Biochemist: How does an antibody grip a helical surface where greasy side chains lie among charged ones that are costly to pull out of water? That is the problem on this Spy/CpxP family protein refolding chaperone from Bradyrhizobium.

The target sequence: MLHPAGKQKEALDRLGEATAKGVEGLQAACPNDVPLTPVGRLEAMQHRLEAMLQAAKLVEPALDEFYATLSSEQKARFNTLQQRAGS

The starting antibody Fv: VH: QVQLQQSGGGSVKPGGSLKLSCSASGFPVQYYLMSWVRQTPEKRLEWVASMNLFGIIFYPDTVKGRFTISRDTVKNIVYLQMSSLRSEDTAMYYCVRFYGSDRYWGQGTTVTVSS VL: DVLLTQTPLSLPVSLGEQASISCRSSQSLLSDRGNTYLEWYLQKPGQSPKLLIYKASNRASGVPDRFSGSGSGTDFTLKISRVEAEDLGIYYCFQDFDYPLTFGGGTKLEIK

Structure prediction before any mutation:
């Protein structure tokens, strides 16, 4: 399907690195203990949402950069692959 | 803590098949560049397969059509299905995680192909 | 394909001496973004390879500062300023600039 070289390979690898870093941030935001109070549970939820936002901020520009390296045919194939990976 | 535990090696005759397993803990395999690298008896290192976060798969020409990398994201295992094995495929096979904060290598699994 | 050629194949040294290992690439490993996709690994006896240097000159986490990498483009050098017994083993350079991913042939660092 894709045989990336040069700029496209580098962009794909940068996207993979950004995604891995985002996942590591999400794992670090997972609480070990369930908070006992409603305010504590809300604060824990806030921390998870902040980690999700930071992951999106890392990944989105790398994804944009990679997508821009694709031809129209590659974009069509990649959109299909992304849908299957997401399901 | 990140660990890669390998299994599935052994001895086979030329033309045979083996399936190697790499059980990962401490991280989800689907978000990394999971790879197989082999070390020949002469101590040369050769990359043989990679699968990235989108399920895009890469092979060198030396194994293309004979080796298949796959993964089970529920069990968190990466596989290498090897078919049509040749004597030159004799090696120690390593499972390797690229991307992320560091490089992680499994302990290695020996594959021997001989008459 | 990117061919990596390491020299020497064997490097006998005395403890405490400097060691220098060369890796030469058949094509430039420098990207348009300015990154150089050359790594160095050490495989100690009975162990899996371990990353020492990434992007030609950056030490991986936990790697002592007596290890240094240099070079760009096609010519790369790994230096060990003061060899210790724990440094013995086989050193490999590796490129992930282009597919197929390739390793150098290895350099065995051993005691005189």
């Amino acid at each position: 399907m894709l045989h990336p070289a040069g700029k496209q390979k580098e962009a794909l690898d940068r996207l993979g690195e950004a995604t891995a870093k985002g996942v590591e941030g999400l794992q670090a935001a997972c609480p070990n203990d369930v908070p006992l109070t409603p305010v504590g549970r809300l604060e824990a939820m806030q921390h998870r949402l902040e980690a999700m936002l930071q992951a999106a901020k890392l990944v989105e520009p790398a994804l944009d950069e990679f997508y821009a390296t694709l031809s129209s045919e590659q974009k069509a194939r990649f959109n299909t692959l992304q849908q299957r990976a997401g399901s | 803590q990140v660990q890669l535990q390998q299994s599935g090696g052994g001895s086979v005759k030329p033309g045979g098949s083996l399936k190697l397993s790499c059980s990962a803990s401490g991280f989800p395999v689907q978000y990394y560049l999971m790879s197989w690298v082999r070390q020949t008896p002469e101590k040369r290192l050769e990359w043989v397969a990679s699968m990235n976060l989108f399920g895009i798969i890469f092979y060198p020409d030396t194994v293309k059509g004979r080796f298949t990398i796959s993964r089970d994201t529920v069990k968190n295992i990466v596989y290498l299905q090897m078919s049509s094995l040749r004597s030159e495929d004799t090696a120690m096979y390593y499972c390797v995680r690229f991307y992320g904060s560091d490089r992680y290598w499994g302990q290695g699994t020996t594959v021997t192909v001989s008459s | 394909d990117v061919l990596l050629t390491q020299t020497p194949l064997s490097l006998p040294v005395s403890l405490g001496e400097q060691a220098s290992i060369s890796c030469r690439s058949s094509q430039s490993l420098l990207s348009d973004r300015g990154n150089t996709y050359l790594e160095w690994y050490l495989q100690k006896p009975g162990q899996s390879p371990k990353l020492l240097i990434y992007k030609a000159s950056n030490r991986a986490s936990g790697v002592p500062d007596r290890f240094s990498g240099s070079g760009s483009g096609t010519d790369f050098t790994l230096k060990i300023s003061r060899v210790e017994a724990e440094d013995l083993g086989i050193y490999y350079c590796f490129q992930d600039f282009d597919y197929p991913l390739t390793f150098g042939g290895g350099t065995k660092l051993e005691i005189k």

Structural biologist: Structures and binding changes alike come from a model's prediction for each variant, not from measurement. Numbering is sequential along each chain, rather than by an antibody scheme.

Biochemist: What happens with heavy-chain G55K in CDR-H2 and light-chain S31R in CDR-L1?

Structural biologist: The glycine has no consistent contact, and the serine hydrogen-bonds to target E10. The pair is expected to help and becomes the running best. Arginine lies against target G6 and E10 and bonds to the G6 backbone, while lysine grazes target A85. Arginine's reach may matter, but neither edit is tested alone.

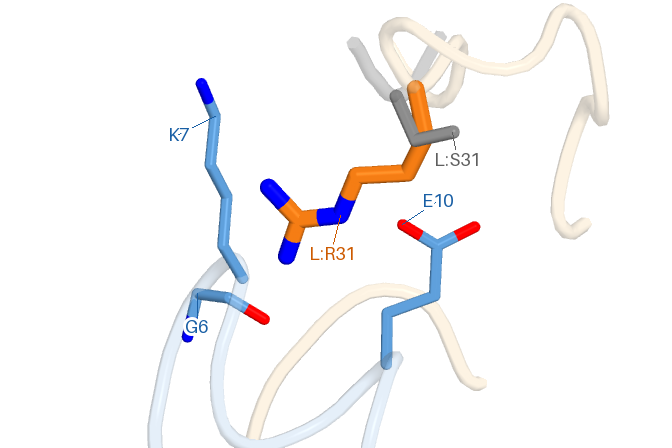
Light-chain S31R beside target G6, K7 and E10, with the old side chain gray, the new one orange and target residues blue. The close-ups each come from a single predicted structure, whose polar contacts are dashed; some don't hold up in repeat predictions, and the text doesn't count them.

Biochemist: And heavy-chain Y31F, in CDR-H1?

Structural biologist: The tyrosine rests on target T19 and V23. Computed binding is about level, so the edit is dropped. Phenylalanine keeps both contacts, suggesting that the hydroxyl adds little.

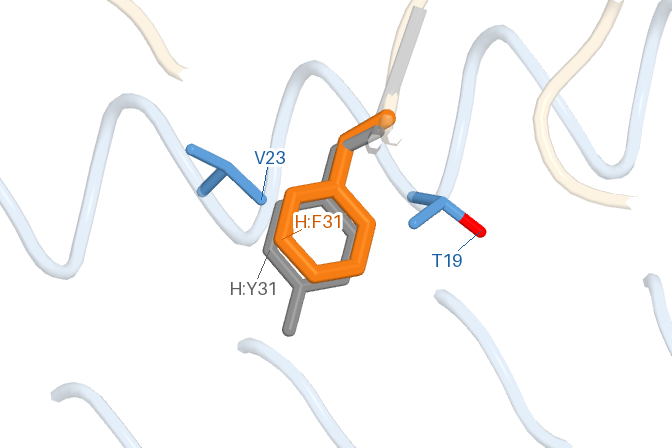
Heavy-chain Y31F beside target T19 and V23.

Biochemist: What about heavy-chain G26D in that loop?

Structural biologist: The glycine only brushes target Q27. No real change is expected, and the running best stands. Aspartate bonds to Q27 through its backbone, which requires no particular side chain.

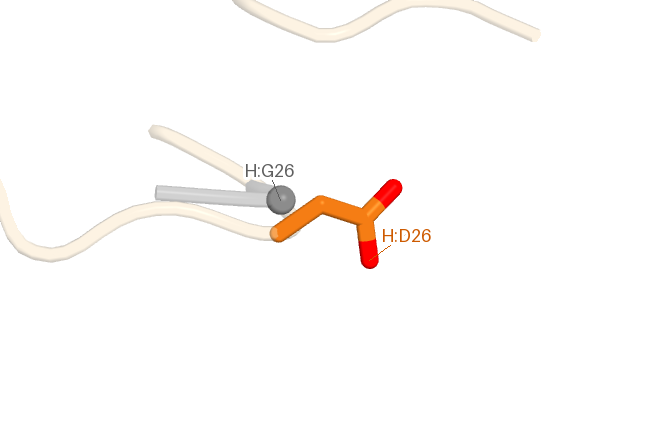
Heavy-chain G26D, with no target residue near enough to draw.

Biochemist: Suppose heavy-chain Y31F, N52H and Y99V come with light-chain L30D.

Structural biologist: Heavy-chain Y31 touches target T19 and V23, and the asparagine grazes target L12. Heavy-chain Y99, in CDR-H3, covers target D13, G16 and E17, hydrogen-bonding to D13. The leucine has no stable contact. Computed binding goes up, and all four edits are kept.

Histidine now sits against target L12 and bonds to D13, while valine only skims target G16, E17 and A20. Phenylalanine keeps the old ring's contacts, and aspartate finds no steady partner. Histidine may take over satisfying the target's acid as a bulky ring leaves, but the credit belongs to the set.

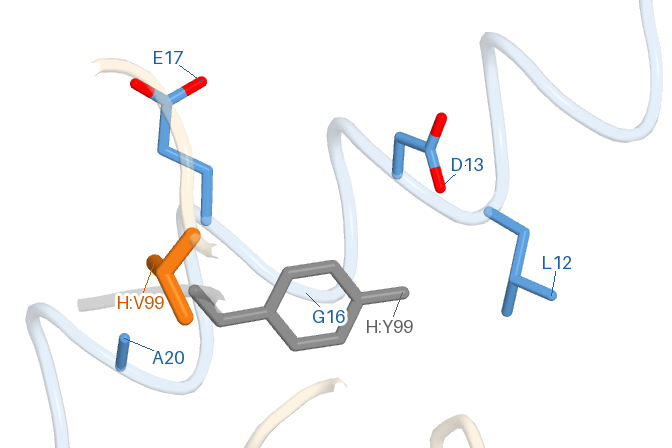
Heavy-chain Y99V beside target L12, D13, G16, E17 and A20.

Biochemist: What if heavy-chain F31Y then restores the hydroxyl?

Structural biologist: Phenylalanine lies on target T19 and V23. Computed binding hardly moves, so it stays. Tyrosine touches the same pair, and either ring seems to serve.

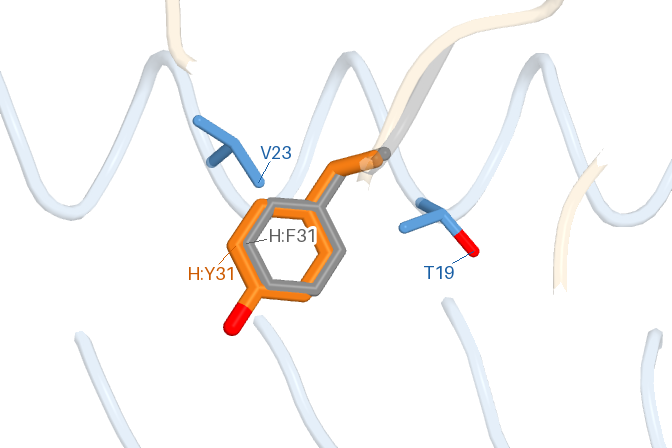
Heavy-chain F31Y beside target T19 and V23.

Biochemist: How about heavy-chain F27S and L53N with light-chain R33Y and D98M?

Structural biologist: The phenylalanine brushes target Q27, and the leucine nestles against target L15, G16 and T19. The arginine forms a salt bridge with target E65, though near the positive R14, and the aspartate skims target A5, G6 and K9. This is expected to be a much weaker binder, and is discarded.

Serine and asparagine hydrogen-bond to target Q27 and T19 respectively, tyrosine meets target E10, and methionine grazes target P4. The new bonds probably cannot repay the lost nonpolar contact and salt bridge.

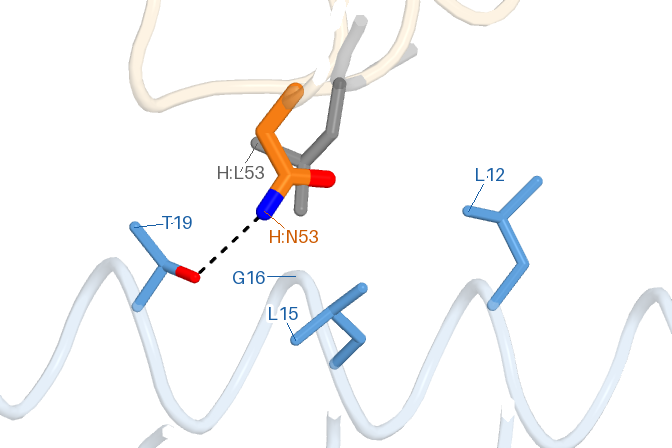
Heavy-chain L53N beside target L12, L15, G16 and T19.

Biochemist: And heavy-chain F27Y and Y32R with light-chain F97Y and D98E?

Structural biologist: Heavy-chain F27 grazes target Q27, and heavy-chain Y32 covers target A20 and V23. Both light-chain residues brush target K9, the aspartate also A5 and G6. Computed binding goes down sharply, so none is kept.

Arginine keeps target A20 and pairs with E24, heavy-chain Y27 bonds to the A20 backbone, and the light-chain contacts remain faint. However, heavy-chain positions 28 and 32 lose target V23, and heavy-chain H52 loses its bond to target D13. Those losses may outweigh an added salt bridge.

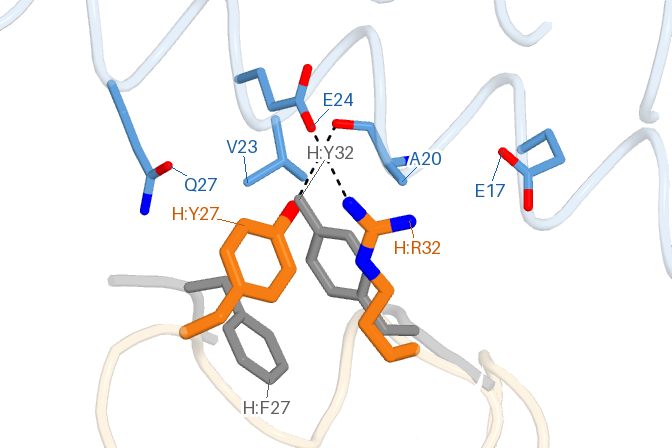
Heavy-chain Y32R and F27Y beside target E17, A20, V23, E24 and Q27.

Biochemist: What does heavy-chain F54I do alongside light-chain L101T?

Structural biologist: The phenylalanine sits among target L12, L15, F78 and Q82, while the leucine just reaches target K9. The pair is expected to hurt and is dropped. Isoleucine touches target F78 and A85, and threonine still grazes K9. The smaller, branched isoleucine probably fills this largely nonpolar pocket less well.

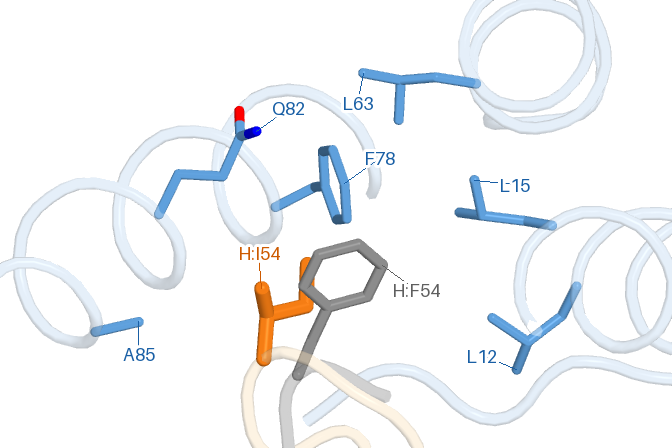
Heavy-chain F54I beside target L12, L15, L63, F78, Q82 and A85.

Biochemist: Take heavy-chain F27M, L33V and F54Y with light-chain D98Y.

Structural biologist: Heavy-chain F54 occupies that pocket, while the others lightly touch target Q27, D13 and the stretch around G6, respectively. A much weaker binder is expected, and the running best holds. Heavy-chain Y54 contacts target L15, L63, F78 and Q82, but the other three lose steady contact. The antibody shifts, and heavy-chain H52 loses its bond to target D13. Burying a hydroxyl may be costly, though this trial cannot isolate that.

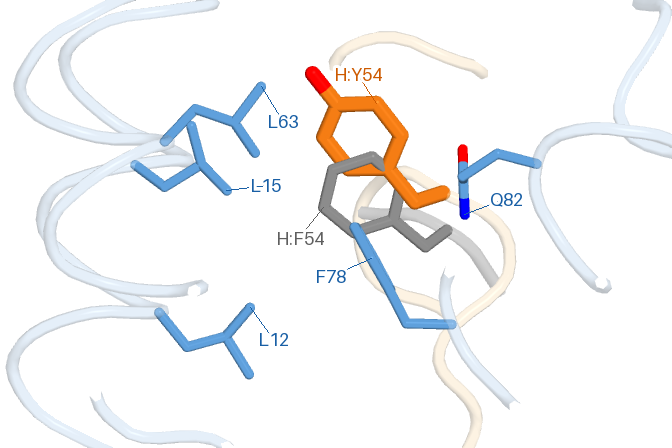
Heavy-chain F54Y beside target L12, L15, L63, F78 and Q82.

Biochemist: And heavy-chain F54I with heavy-chain G100D?

Structural biologist: The ring fills its pocket, and the glycine skims target E17. Computed binding falls steeply, so both edits are rejected. Isoleucine retains only target F78, and aspartate presses against target E17. Repulsion between the acids plausibly compounds the poorer fit.

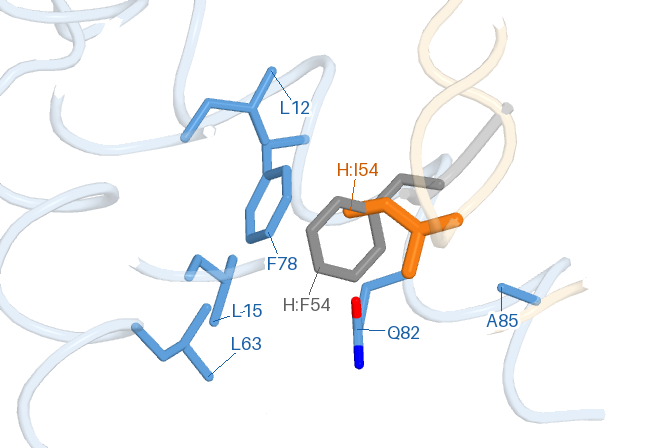
Heavy-chain F54I with target L12, L15, L63, F78, Q82 and A85.

Biochemist: What of heavy-chain G26D and F54R with light-chain Y37L and D98E?

Structural biologist: In the running best, the glycine's backbone bonds to target Q27 and the phenylalanine is in its pocket. The tyrosine lies against target E10 and hydrogen-bonds to it, while the aspartate brushes target A5, G6 and K9. The set is expected to hurt badly and is dropped.

Arginine engages only target Q82, leucine loses target E10, and the new acids make glancing contacts. Likely causes are a charge ill suited to the pocket and the missing tyrosine bond.

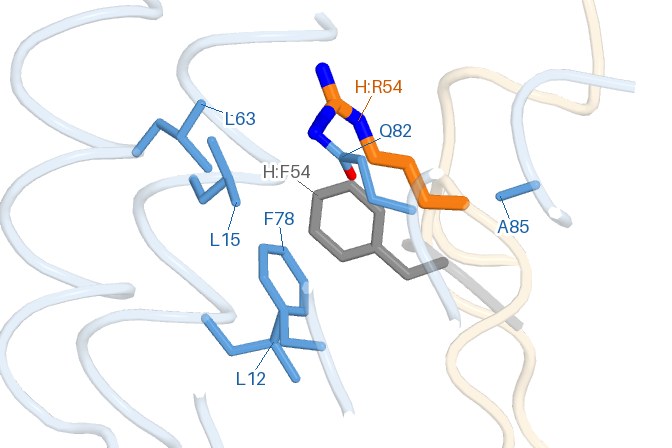
Heavy-chain F54R beside target L12, L15, L63, F78, Q82 and A85.

Biochemist: How does heavy-chain L53V fare alone?

Structural biologist: The leucine touches target L15, G16 and T19. The variant is expected to be a stronger binder and becomes the running best. Valine keeps those contacts, heavy-chain F54 gains a backbone bond to target Q82, and heavy-chain K55 meets target L81 and bonds to the R84 backbone. A shorter nonpolar side chain may let the loop settle closer.

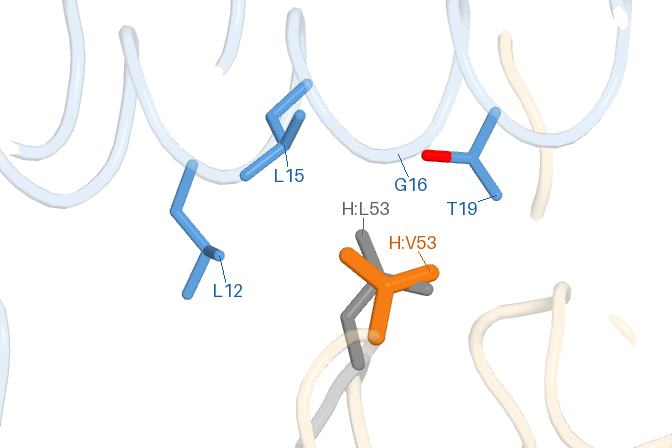
Heavy-chain L53V beside target L12, L15, G16 and T19.

Biochemist: And light-chain D98S, in CDR-L3?

Structural biologist: The aspartate now hydrogen-bonds to the backbone of target G6. Computed binding is essentially unchanged, so aspartate remains. Serine merely grazes target K9, suggesting that the bond is worth little.

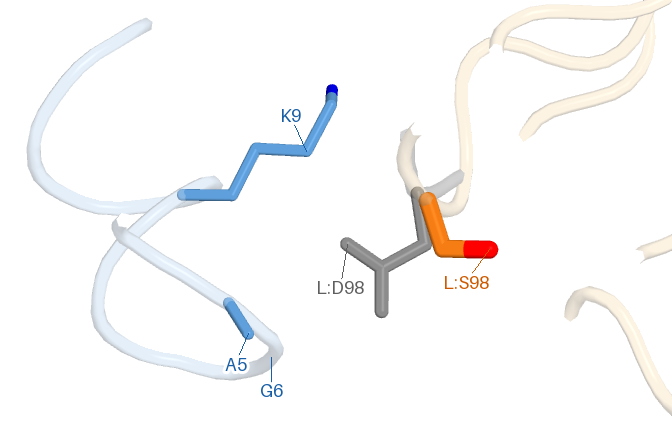
Light-chain D98S beside target A5, G6 and K9.

Biochemist: Consider heavy-chain G26S and F27V with light-chain R31L and N35G.

Structural biologist: The glycine's backbone bonds to target Q27, which the phenylalanine brushes. The arginine holds target G6 and E10, and the asparagine grazes E10. Computed binding goes down, and the edits are left out. Both heavy-chain positions keep their contacts, but leucine retains only target E10 and the new glycine has no steady partner. Losing arginine's bond to target G6 is one plausible cause.

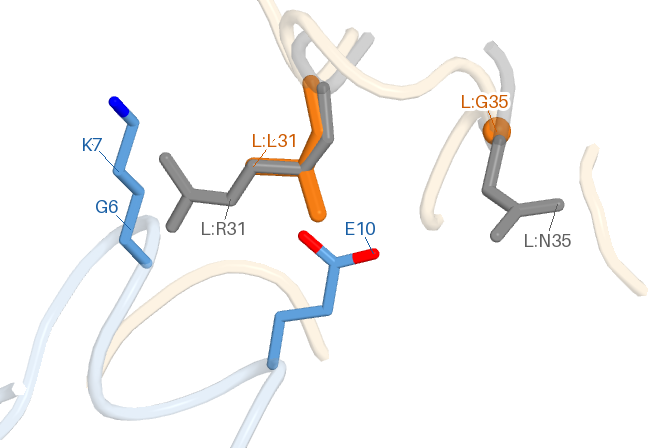
Light-chain R31L and N35G beside target G6, K7 and E10.

Biochemist: What about heavy-chain F58Y, in CDR-H2?

Structural biologist: The phenylalanine lies against target H3, P4 and L12. Similar binding is expected, so it stays. Tyrosine bonds to the backbone of target P4 and keeps H3 but loses L12, perhaps an even trade.

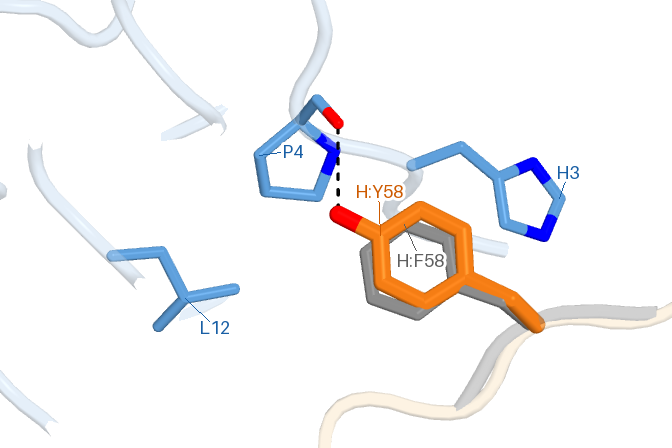
Heavy-chain F58Y beside target H3, P4 and L12.

Biochemist: Which design is best overall?

Structural biologist: It carries heavy-chain Y31F, N52H, L53V, G55K and Y99V with light-chain L30D and S31R. It is expected to be a far stronger binder than the start, and its interface is confidently predicted.

Its sequence: VH: QVQLQQSGGGSVKPGGSLKLSCSASGFPVQFYLMSWVRQTPEKRLEWVASMHVFKIIFYPDTVKGRFTISRDTVKNIVYLQMSSLRSEDTAMYYCVRFVGSDRYWGQGTTVTVSS VL: DVLLTQTPLSLPVSLGEQASISCRSSQSLDRDRGNTYLEWYLQKPGQSPKLLIYKASNRASGVPDRFSGSGSGTDFTLKISRVEAEDLGIYYCFQDFDYPLTFGGGTKLEIK

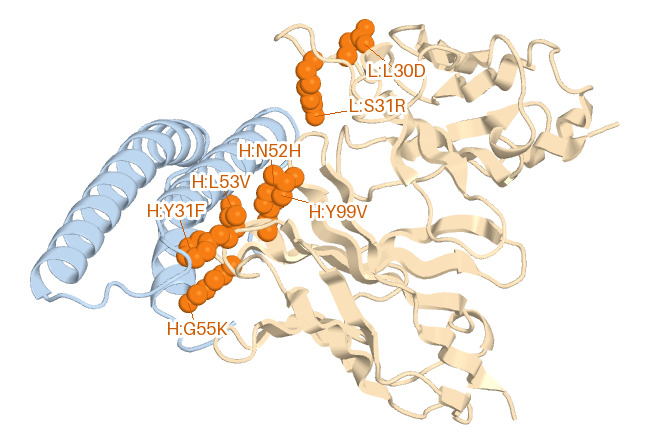
The whole final complex, with the target pale blue, the binder pale orange and side chains that differ from the start as orange spheres.

Biochemist: So what does this target want from a binder?

Structural biologist: The predictions favor a nonpolar core in heavy-chain CDR-H2: compact V53 against target L15, G16 and T19, phenylalanine at heavy-chain 54 among target L15, L63 and F78, and heavy-chain I56 alongside. Either phenylalanine or tyrosine suits heavy-chain 31 and 58.

Around that core, they favor hydrogen-bonding partners: heavy-chain H52 for target D13, heavy-chain K55 and light-chain R31 for the target's backbone, and light-chain Y37 for target E10. They disfavor replacing heavy-chain F54, a polar residue at heavy-chain 53, arginine at heavy-chain 32 and an acid beside target E17. Those warnings all rest on combined edits, and only heavy-chain L53V shows a predicted gain by itself.